# Interface mutations in a minibinder against a Bacillaceae IrrE-like protein

The target was an IrrE N-terminal-like domain-containing protein from Bacillaceae.

Target sequence: MKYITTPLEDSIQKLYWRIGIKEPKHSIEDIATRLGISICYQKIPLSADGIIFIDPLQNKCKQREVFTHELGHVLQHVGVQLGMPEDFRHMQEAKARNFALHFTVPTFMLLELSMPKYRNQAVNLIAERFGVTHDFADERLLHYERQITGELFFEELLKGNESTEDYSPGEIDIYGDLPFYEQPDFKELIEEFKKNGATDDEIQDIIAQIKYKEDISQW

Starting binder sequence: SFISFFKPWIDFLFFFLDEFRRIRRRIRRAKRDGDPTLLRRAKRELRQLMDAFRDARERFREDDRRGDFFRAIFRFLRRQLKRLARLFEAVSR

The predicted pose of the binder on its target:
Amino acid sequence: MKYITTPLEDSIQKLYWRIGIKEPKHSIEDIATRLGISICYQKIPLSADGIIFIDPLQNKCKQREVFTHELGHVLQHVGVQLGMPEDFRHMQEAKARNFALHFTVPTFMLLELSMPKYRNQAVNLIAERFGVTHDFADERLLHYERQITGELFFEELLKGNESTEDYSPGEIDIYGDLPFYEQPDFKELIEEFKKNGATDDEIQDIIAQIKYKEDISQW
Amino acid sequence: SFISFFKPWIDFLFFFLDEFRRIRRRIRRAKRDGDPTLLRRAKRELRQLMDAFRDARERFREDDRRGDFFRAIFRFLRRQLKRLARLFEAVSR
Repeated sequence: MKYITTPLEDSIQKLYWRIGIKEPKHSIEDIATRLGISICYQKIPLSADGIIFIDPLQNKCKQREVFTHELGHVLQHVGVQLGMPEDFRHMQEAKARNFALHFTVPTFMLLELSMPKYRNQAVNLIAERFGVTHDFADERLLHYERQITGELFFEELLKGNESTEDYSPGEIDIYGDLPFYEQPDFKELIEEFKKNGATDDEIQDIIAQIKYKEDISQW
Repeated sequence: SFISFFKPWIDFLFFFLDEFRRIRRRIRRAKRDGDPTLLRRAKRELRQLMDAFRDARERFREDDRRGDFFRAIFRFLRRQLKRLARLFEAVSR
């Protein structure tokens, strides 16, 4: 089974290759230097382009996580600005968090690990190897697991060998191109709605809404 | 009423069908234009819909007092995911 990377994961790999870094847990000072970014070790950050502020009293794992989070803001051209609306700030923080997870624990390095059998051992290995907190490693592993299990599920769908839900092997599904309300599968679902108490009026409302959506979706 | 009583499920059904139409349109456009960027975007969107399906199925599995109704909806939706996955594979070859 092949791991399928996201555009972010590919961009991070490209960035690592461009600056010549190949190992996990690389010095944040050296990363900053290679990117032309300054680190200022003080607790209260000032707003300044190209400067990342790090609390000198935090442990090294937390400092790394903060650095990569702020690096996400800088590199994605997403500034944390005074006066920015709260909902816009939340979207920027989510993007910066996702960058931090994948930059600090890059997929191409993660894939080179011999993953332990037990999940707690895998979390501990990631935390130690990449110099991050246990909670950070756990969250990163969840993202990895979703990618893996999603590909397994996709492969399961393609096989079509399971249960009465599937058509016969080799069968050509000619009904999938029909509007939903004309498909035999949808008609079967409507019968289950009736068994569960749907009135004729309720059924017609559902079908009418689907028809409307199908009609407007034709370009 | 049926719709009131099953509202979260009916809402999810309509959400799923909206996403299904959007993803199918993107796959078909990627084939028509020969555009690998659109195809990669369509795969990402298909994965997001598959994740939404799995999350919803797990959430509603824990409310097994309506088991037959839930099984009917998720069986139908799984068949639709299979159709999208097969369409994507046919175009990506």

All structures and binding effects reported here were predicted computationally, not measured.

## Variant 1

F2L/D18E/F20M/A72R left the design a much weaker predicted binder. In the starting design, binder F2 lay against target F193 and N196–A198, D18 paired with target K213, and F20 and A72 touched target F180 and E192, respectively. The variant could not be placed reliably, so its contacts offered no explanation.

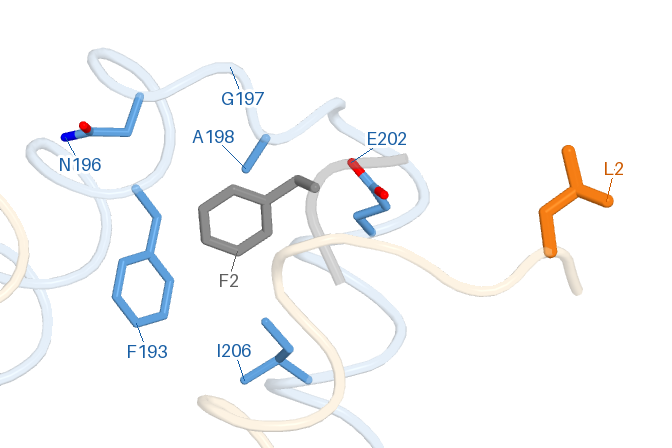
F2L, overlaid on the parent pose near target F193, N196 and E202, with the old side chain gray, the new one orange and target residues blue. In every panel, a dashed line is a polar contact in that particular model; only those that persist from model to model count as bonds in the text.

## Variant 2

For F2A/F14V/R54L/R79K, the modelled strength of binding persisted. A2 lost steady contact, but binder F6 moved against target F193, G197 and A198, possibly compensating. The smaller V14 reached only target Q209, L54 kept target F153 but lost T149, and K79 paired with target D185 but no longer E188. The starting design remained the parent sequence.

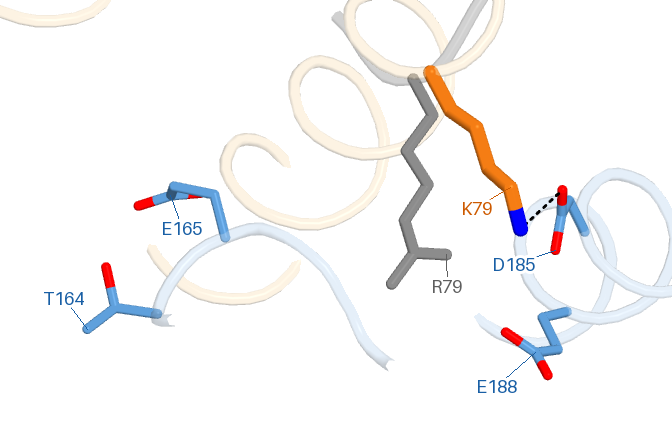
R79K beside target D185 and E188.

## Variant 3

Predicted affinity for R24K/F76L/K82P/F88E was severely compromised. In the parent sequence, R24 paired with target E214, F76 rested against target D185, F186 and L189, and K82 touched target L157. No dependable complex emerged. Proline may have disrupted binder helix 3, although its effect was not isolated.

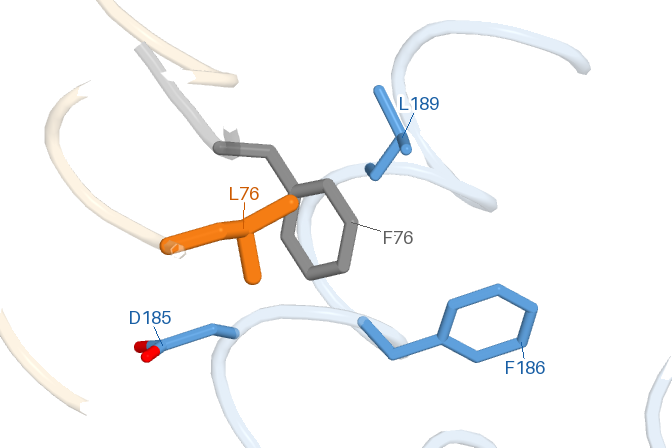
F76L, overlaid on the parent pose beside target D185, F186 and L189.

## Variant 4

Binding was computed for F2H/D55S/R75N/A85V, which hurt it greatly. The binder shifted: H2 only grazed target N196 and G197, S55 lost the salt bridge to target R146, and V85 left target F154 and L157. Branched valine may have fitted poorly where alanine had sat against this hydrophobic patch.

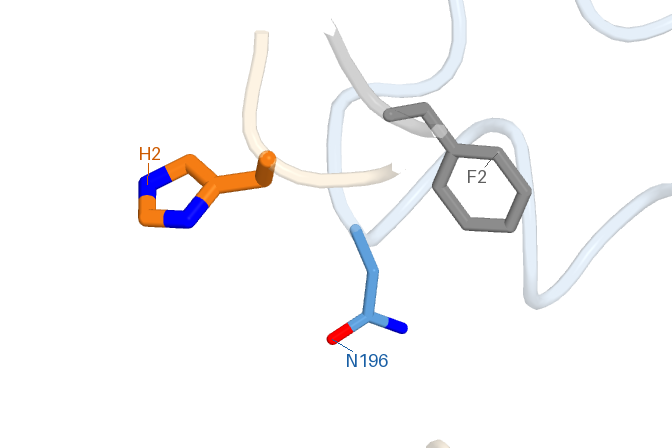
F2H near target N196, with the old binder overlaid on the new pose.

## Variant 5

L13N/R78Y/R79T/L81M yielded a weaker predicted binder. Y78 gained contact with target F153 but lost salt bridges to target E165 and D166, while T79 lost those to target D185 and E188. M81 preserved leucine's contacts, and N13 made no steady ones. The combined loss of charge pairing, or a polar residue at binder position 13, may have been responsible.

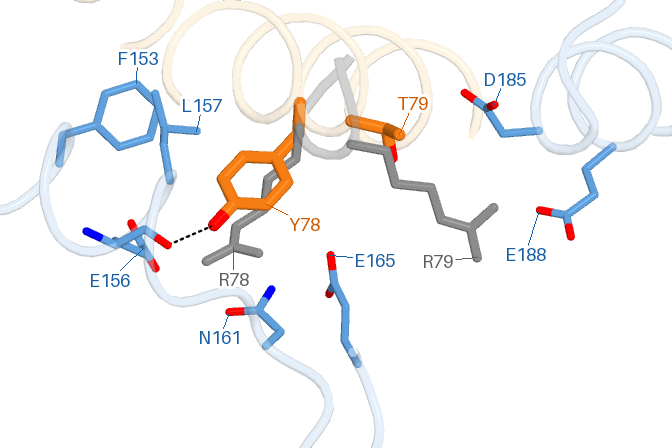
R78Y/R79T with target F153, L157, E165, D185 and E188.

## Variant 6

For F53Y/D55E/K82R, computed binding strength held roughly steady. Y53 stayed against target F153, while E55 lost the salt bridge to target R146. R82 added a salt bridge to target D166 and a hydrogen bond to the target L157 backbone, perhaps offsetting that loss. The mutations were not carried forward.

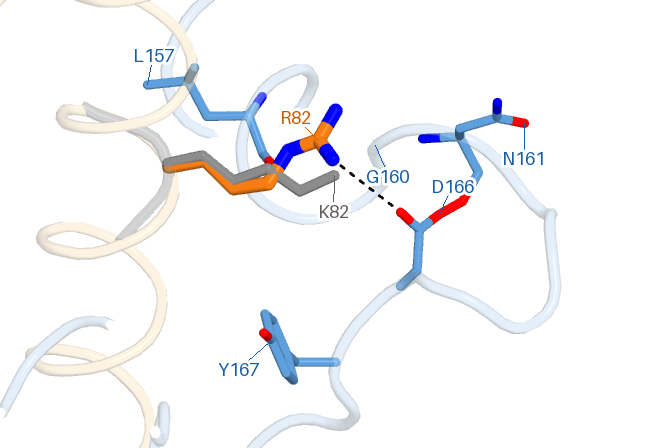
K82R near target L157, G160 and D166.

## Variant 7

Expected affinity for F14L/R24E/R28A/R79F was essentially unaltered, and the parent sequence was retained. L14 kept target Q209 and I210, E24 lost the pairing with target E214, and A28 gave up only a marginal contact. F79 exchanged salt bridges for ring contact with target Y175 and D185, suggesting that this binder position did not require a charge.

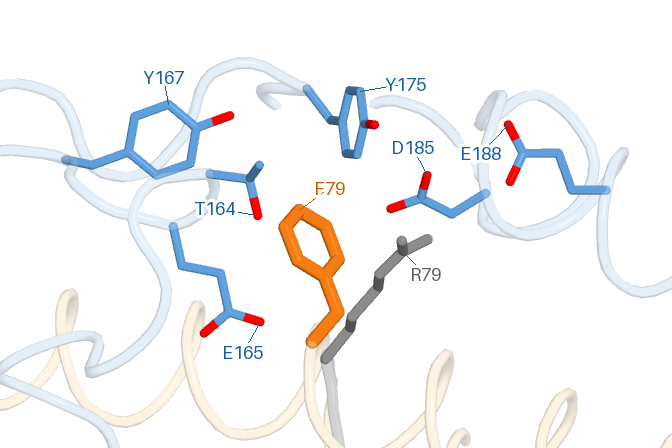
R79F near target Y175, D185 and E188.

## Variant 8

Binding was modelled for R47N/D51A/R54L/F76Y, which helped it, and this variant became the parent sequence. N47 replaced a salt bridge to target E151 with hydrogen bonds and close contact to target Q147 and E151. A51 still touched target R146 without pairing with it, L54 kept target F153, and Y76 preserved phenylalanine's contacts. Shorter side chains may have seated binder helix 2 more snugly, but no mutation was tested alone.

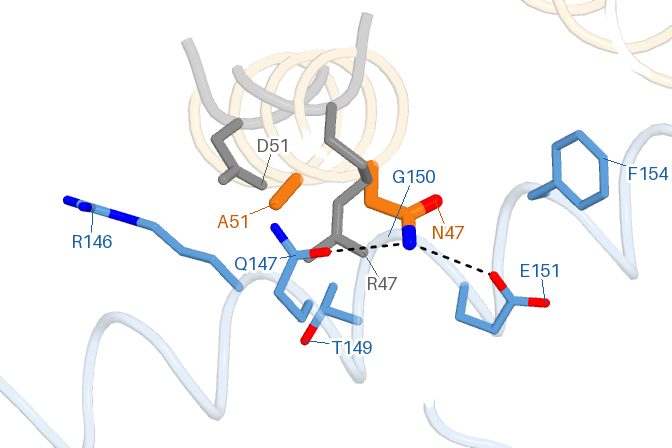
R47N/D51A facing target R146, Q147, G150 and E151.

## Variant 9

I10K/F69N/I73V left an about equally good predicted binder and was not adopted. K10 and N69 gave up contact with target F193, gaining a salt bridge to target D205 and a hydrogen bond to target N196, respectively. Binder V73 and F6 now touched that ring, plausibly keeping it covered.

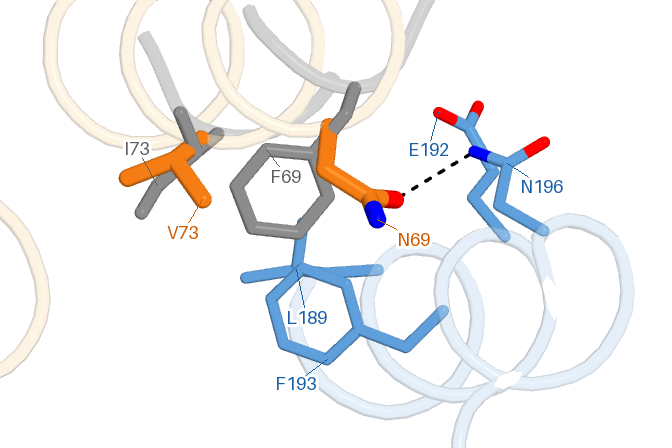
F69N/I73V near target L189, F193 and N196.

## Variant 10

For R41E/R44Y/F69N, the predicted strength of binding grew, and all three mutations entered the parent sequence. E41 gained contact with target P7. Y44 traded arginine's polar links to target Y3, E9 and H102 for hydrogen bonds to target N98 and H143, while staying against target T6 and Q147. N69 bonded to target N196, as in the neutral variant 9, so the gain more likely arose at binder positions 41 and 44.

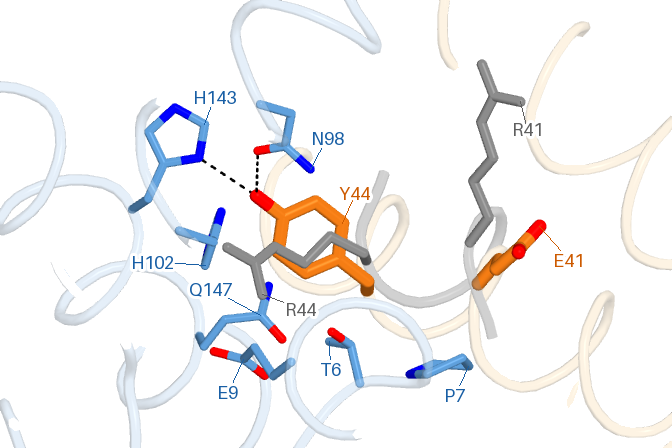
R41E/R44Y among target T6, P7, N98, H143 and Q147.

## Variant 11

Modelled affinity for R40Q/L46E/D68E/A72S was sharply compromised. Previously, R40 paired with target D10, L46 lay against target F154, and A72 touched target E192. A carboxylate in place of leucine would probably suit the aromatic surface poorly, but there was no reliable pose to confirm this.

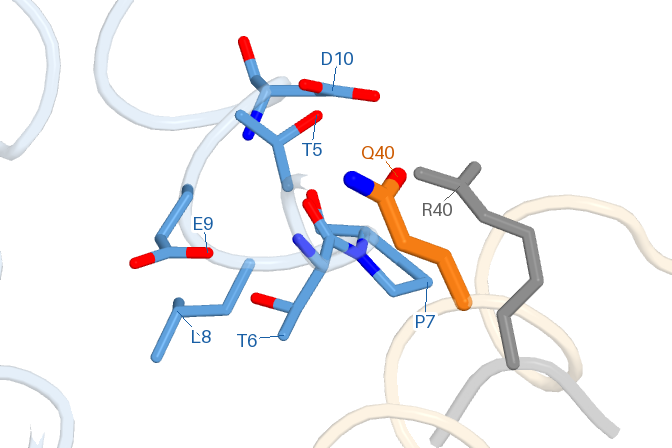
R40Q, overlaid on the parent pose near target T5, P7 and D10.

## Variant 12

Binding was evaluated for N47Q/A51R/R86K, which was predicted to hurt it. Q47 hydrogen-bonded to target Q147 and E151 but fitted less closely against them, and K86 remained peripheral. R51 bonded to the backbone of target R146 while bringing like charges together, and binder Y44 lost its bonds to target N98 and H143. Repulsion and a looser helix 2 fit were plausible causes.

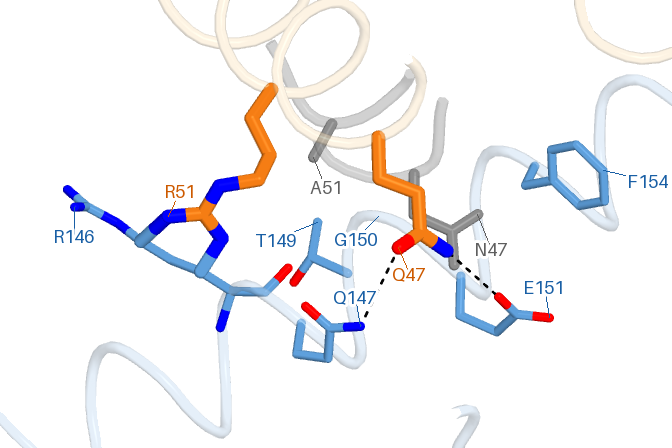
N47Q/A51R beside target R146, Q147 and E151.

## Variant 13

N47D/Y76H/A85L produced a far weaker predicted binder. In a shifted pose, D47 lost its hold on target Q147, G150 and E151. H76 bonded to target D185 but left L189, and L85 kept only target F154. Repulsion between binder D47 and target E151 may have contributed, as may added bulk at position 85, echoing variant 4.

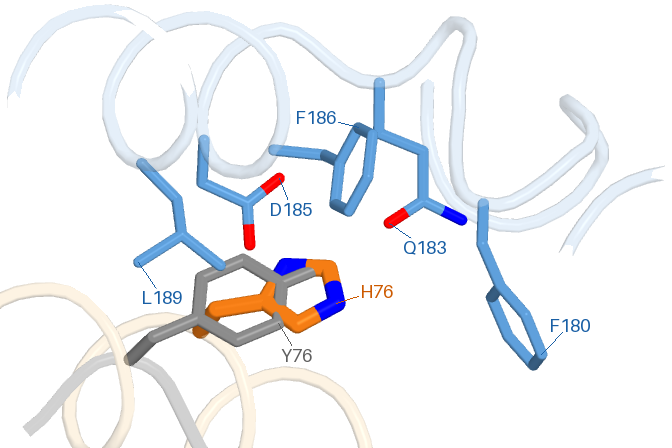
Y76H near target D185, F186 and L189.

## Variant 14

For R25Q/Y44H/M50Q/N69G, computed binding strength shrank. H44 bonded to target Q147 but not N98 or H143. Q50 gained a bond to the target G150 backbone but lost target L157, placing a polar amide against target F153 and F154. G69 lost the bond to target N196, and Q25 made no steady contact. Several of these losses may have added up.

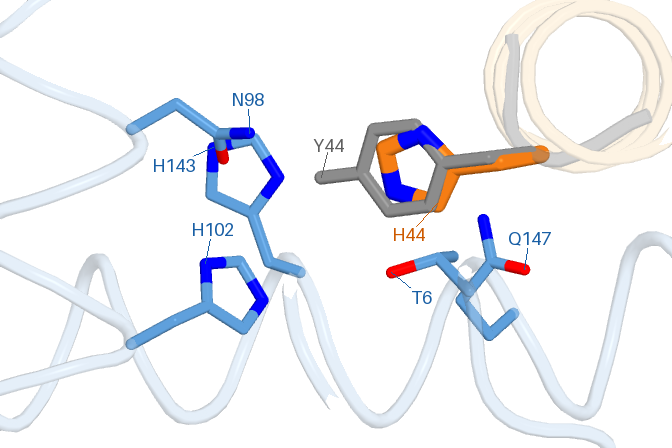
Y44H among target T6, N98, H143 and Q147.

## Variant 15

Predicted affinity for F2I/I3K/Y44Q/I73Y was about unaltered, so the parent sequence stood. I2 and K3 largely disengaged, while binder F6 covered target N196–A198 and Y73 touched target L189 and F193. Q44 kept contact with target T6 and Q147 and the hydrogen bond to target H143, suggesting that an amide could fill part of tyrosine's role.

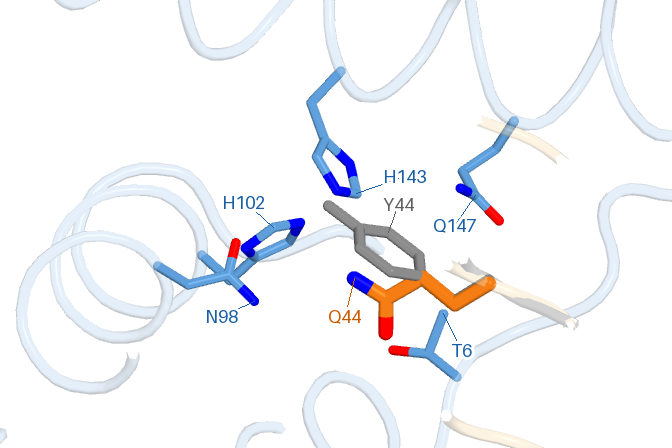
Y44Q beside target T6, H143 and Q147.

## Variant 16

Binding was computed for F2A/I3L/R40A/D68R, which neither clearly helped nor hurt it, and the variant was not kept. A2 touched only target G197, L3 stayed against target E202 and I206, and A40 kept target P7 but lost the salt bridge to target D10. R68 removed a negative charge near target E192, possibly balancing the losses.

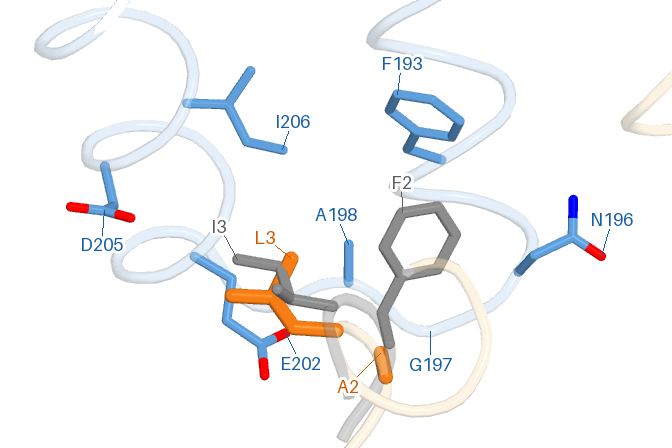
F2A/I3L near target F193, G197, E202 and I206.

## Variant 17

L46F/D55E/R66N/R86L made the design a stronger predicted binder and was carried forward. F46 set an aromatic ring against target F154, and L86 settled against target L158 and Y167, which arginine had only brushed. E55 maintained the salt bridge to target R146, and N66 made no steady contact. Better hydrophobic burial was a likely explanation, although the mutations were not separated.

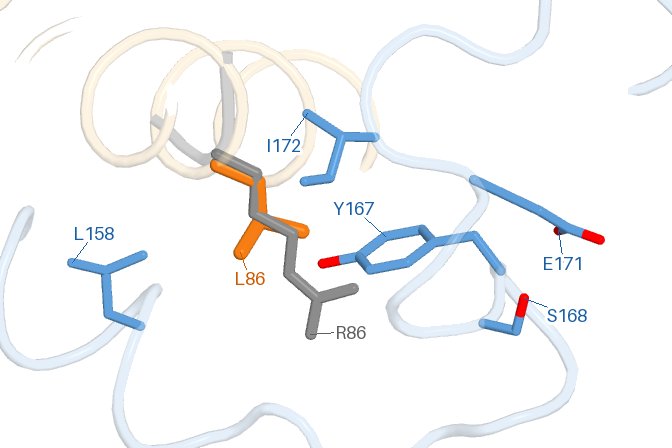
R86L beside target L158 and Y167.

## Resulting design and target preferences

Variant 17 was the best design overall, with far better predicted binding than the start. It combined the mutations of variants 8, 10 and 17.

Final binder sequence: SFISFFKPWIDFLFFFLDEFRRIRRRIRRAKRDGDPTLLREAKYEFNQLMAAFLEARERFREDDRNGDNFRAIFRYLRRQLKRLALLFEAVSR

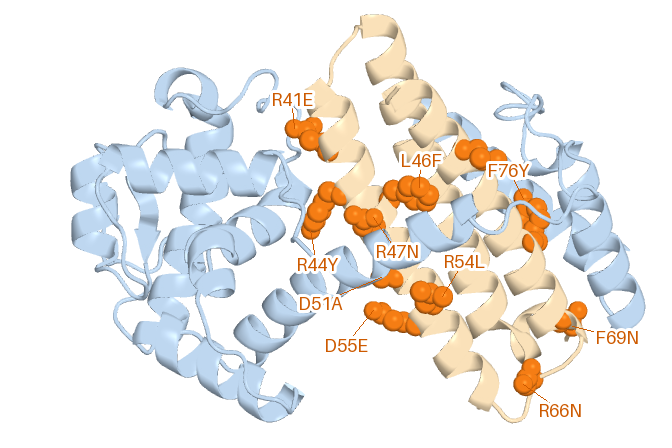
The final complex, with the target pale blue, the binder pale orange and side chains differing from the start as orange spheres.

The predictions favored nonpolar coverage of target F153, F154, L157 and L158 by binder F46, M50, F53, L54, A85 and L86. A second hydrophobic surface, including target F180, F186, L189, F193 and I210, was covered by binder helix 1, I73 and phenylalanine or tyrosine at position 76.

At polar sites, they favored neutral hydrogen-bonding side chains: tyrosine, or possibly glutamine, at binder position 44 to reach target H143, and asparagine at 47 for target Q147 and E151. Alanine at 51 and an acid at 55 suited target R146. Binder positions 2, 3, 14 and 79 tolerated several replacements.

Variants with weaker predicted binding argued against a charge at binder position 46, an acid at 47, a polar residue at 50, arginine at 51, leucine or histidine at 76, proline at 82, and residues larger than alanine at 85. Because every variant combined mutations, each of these preferences remained an inference.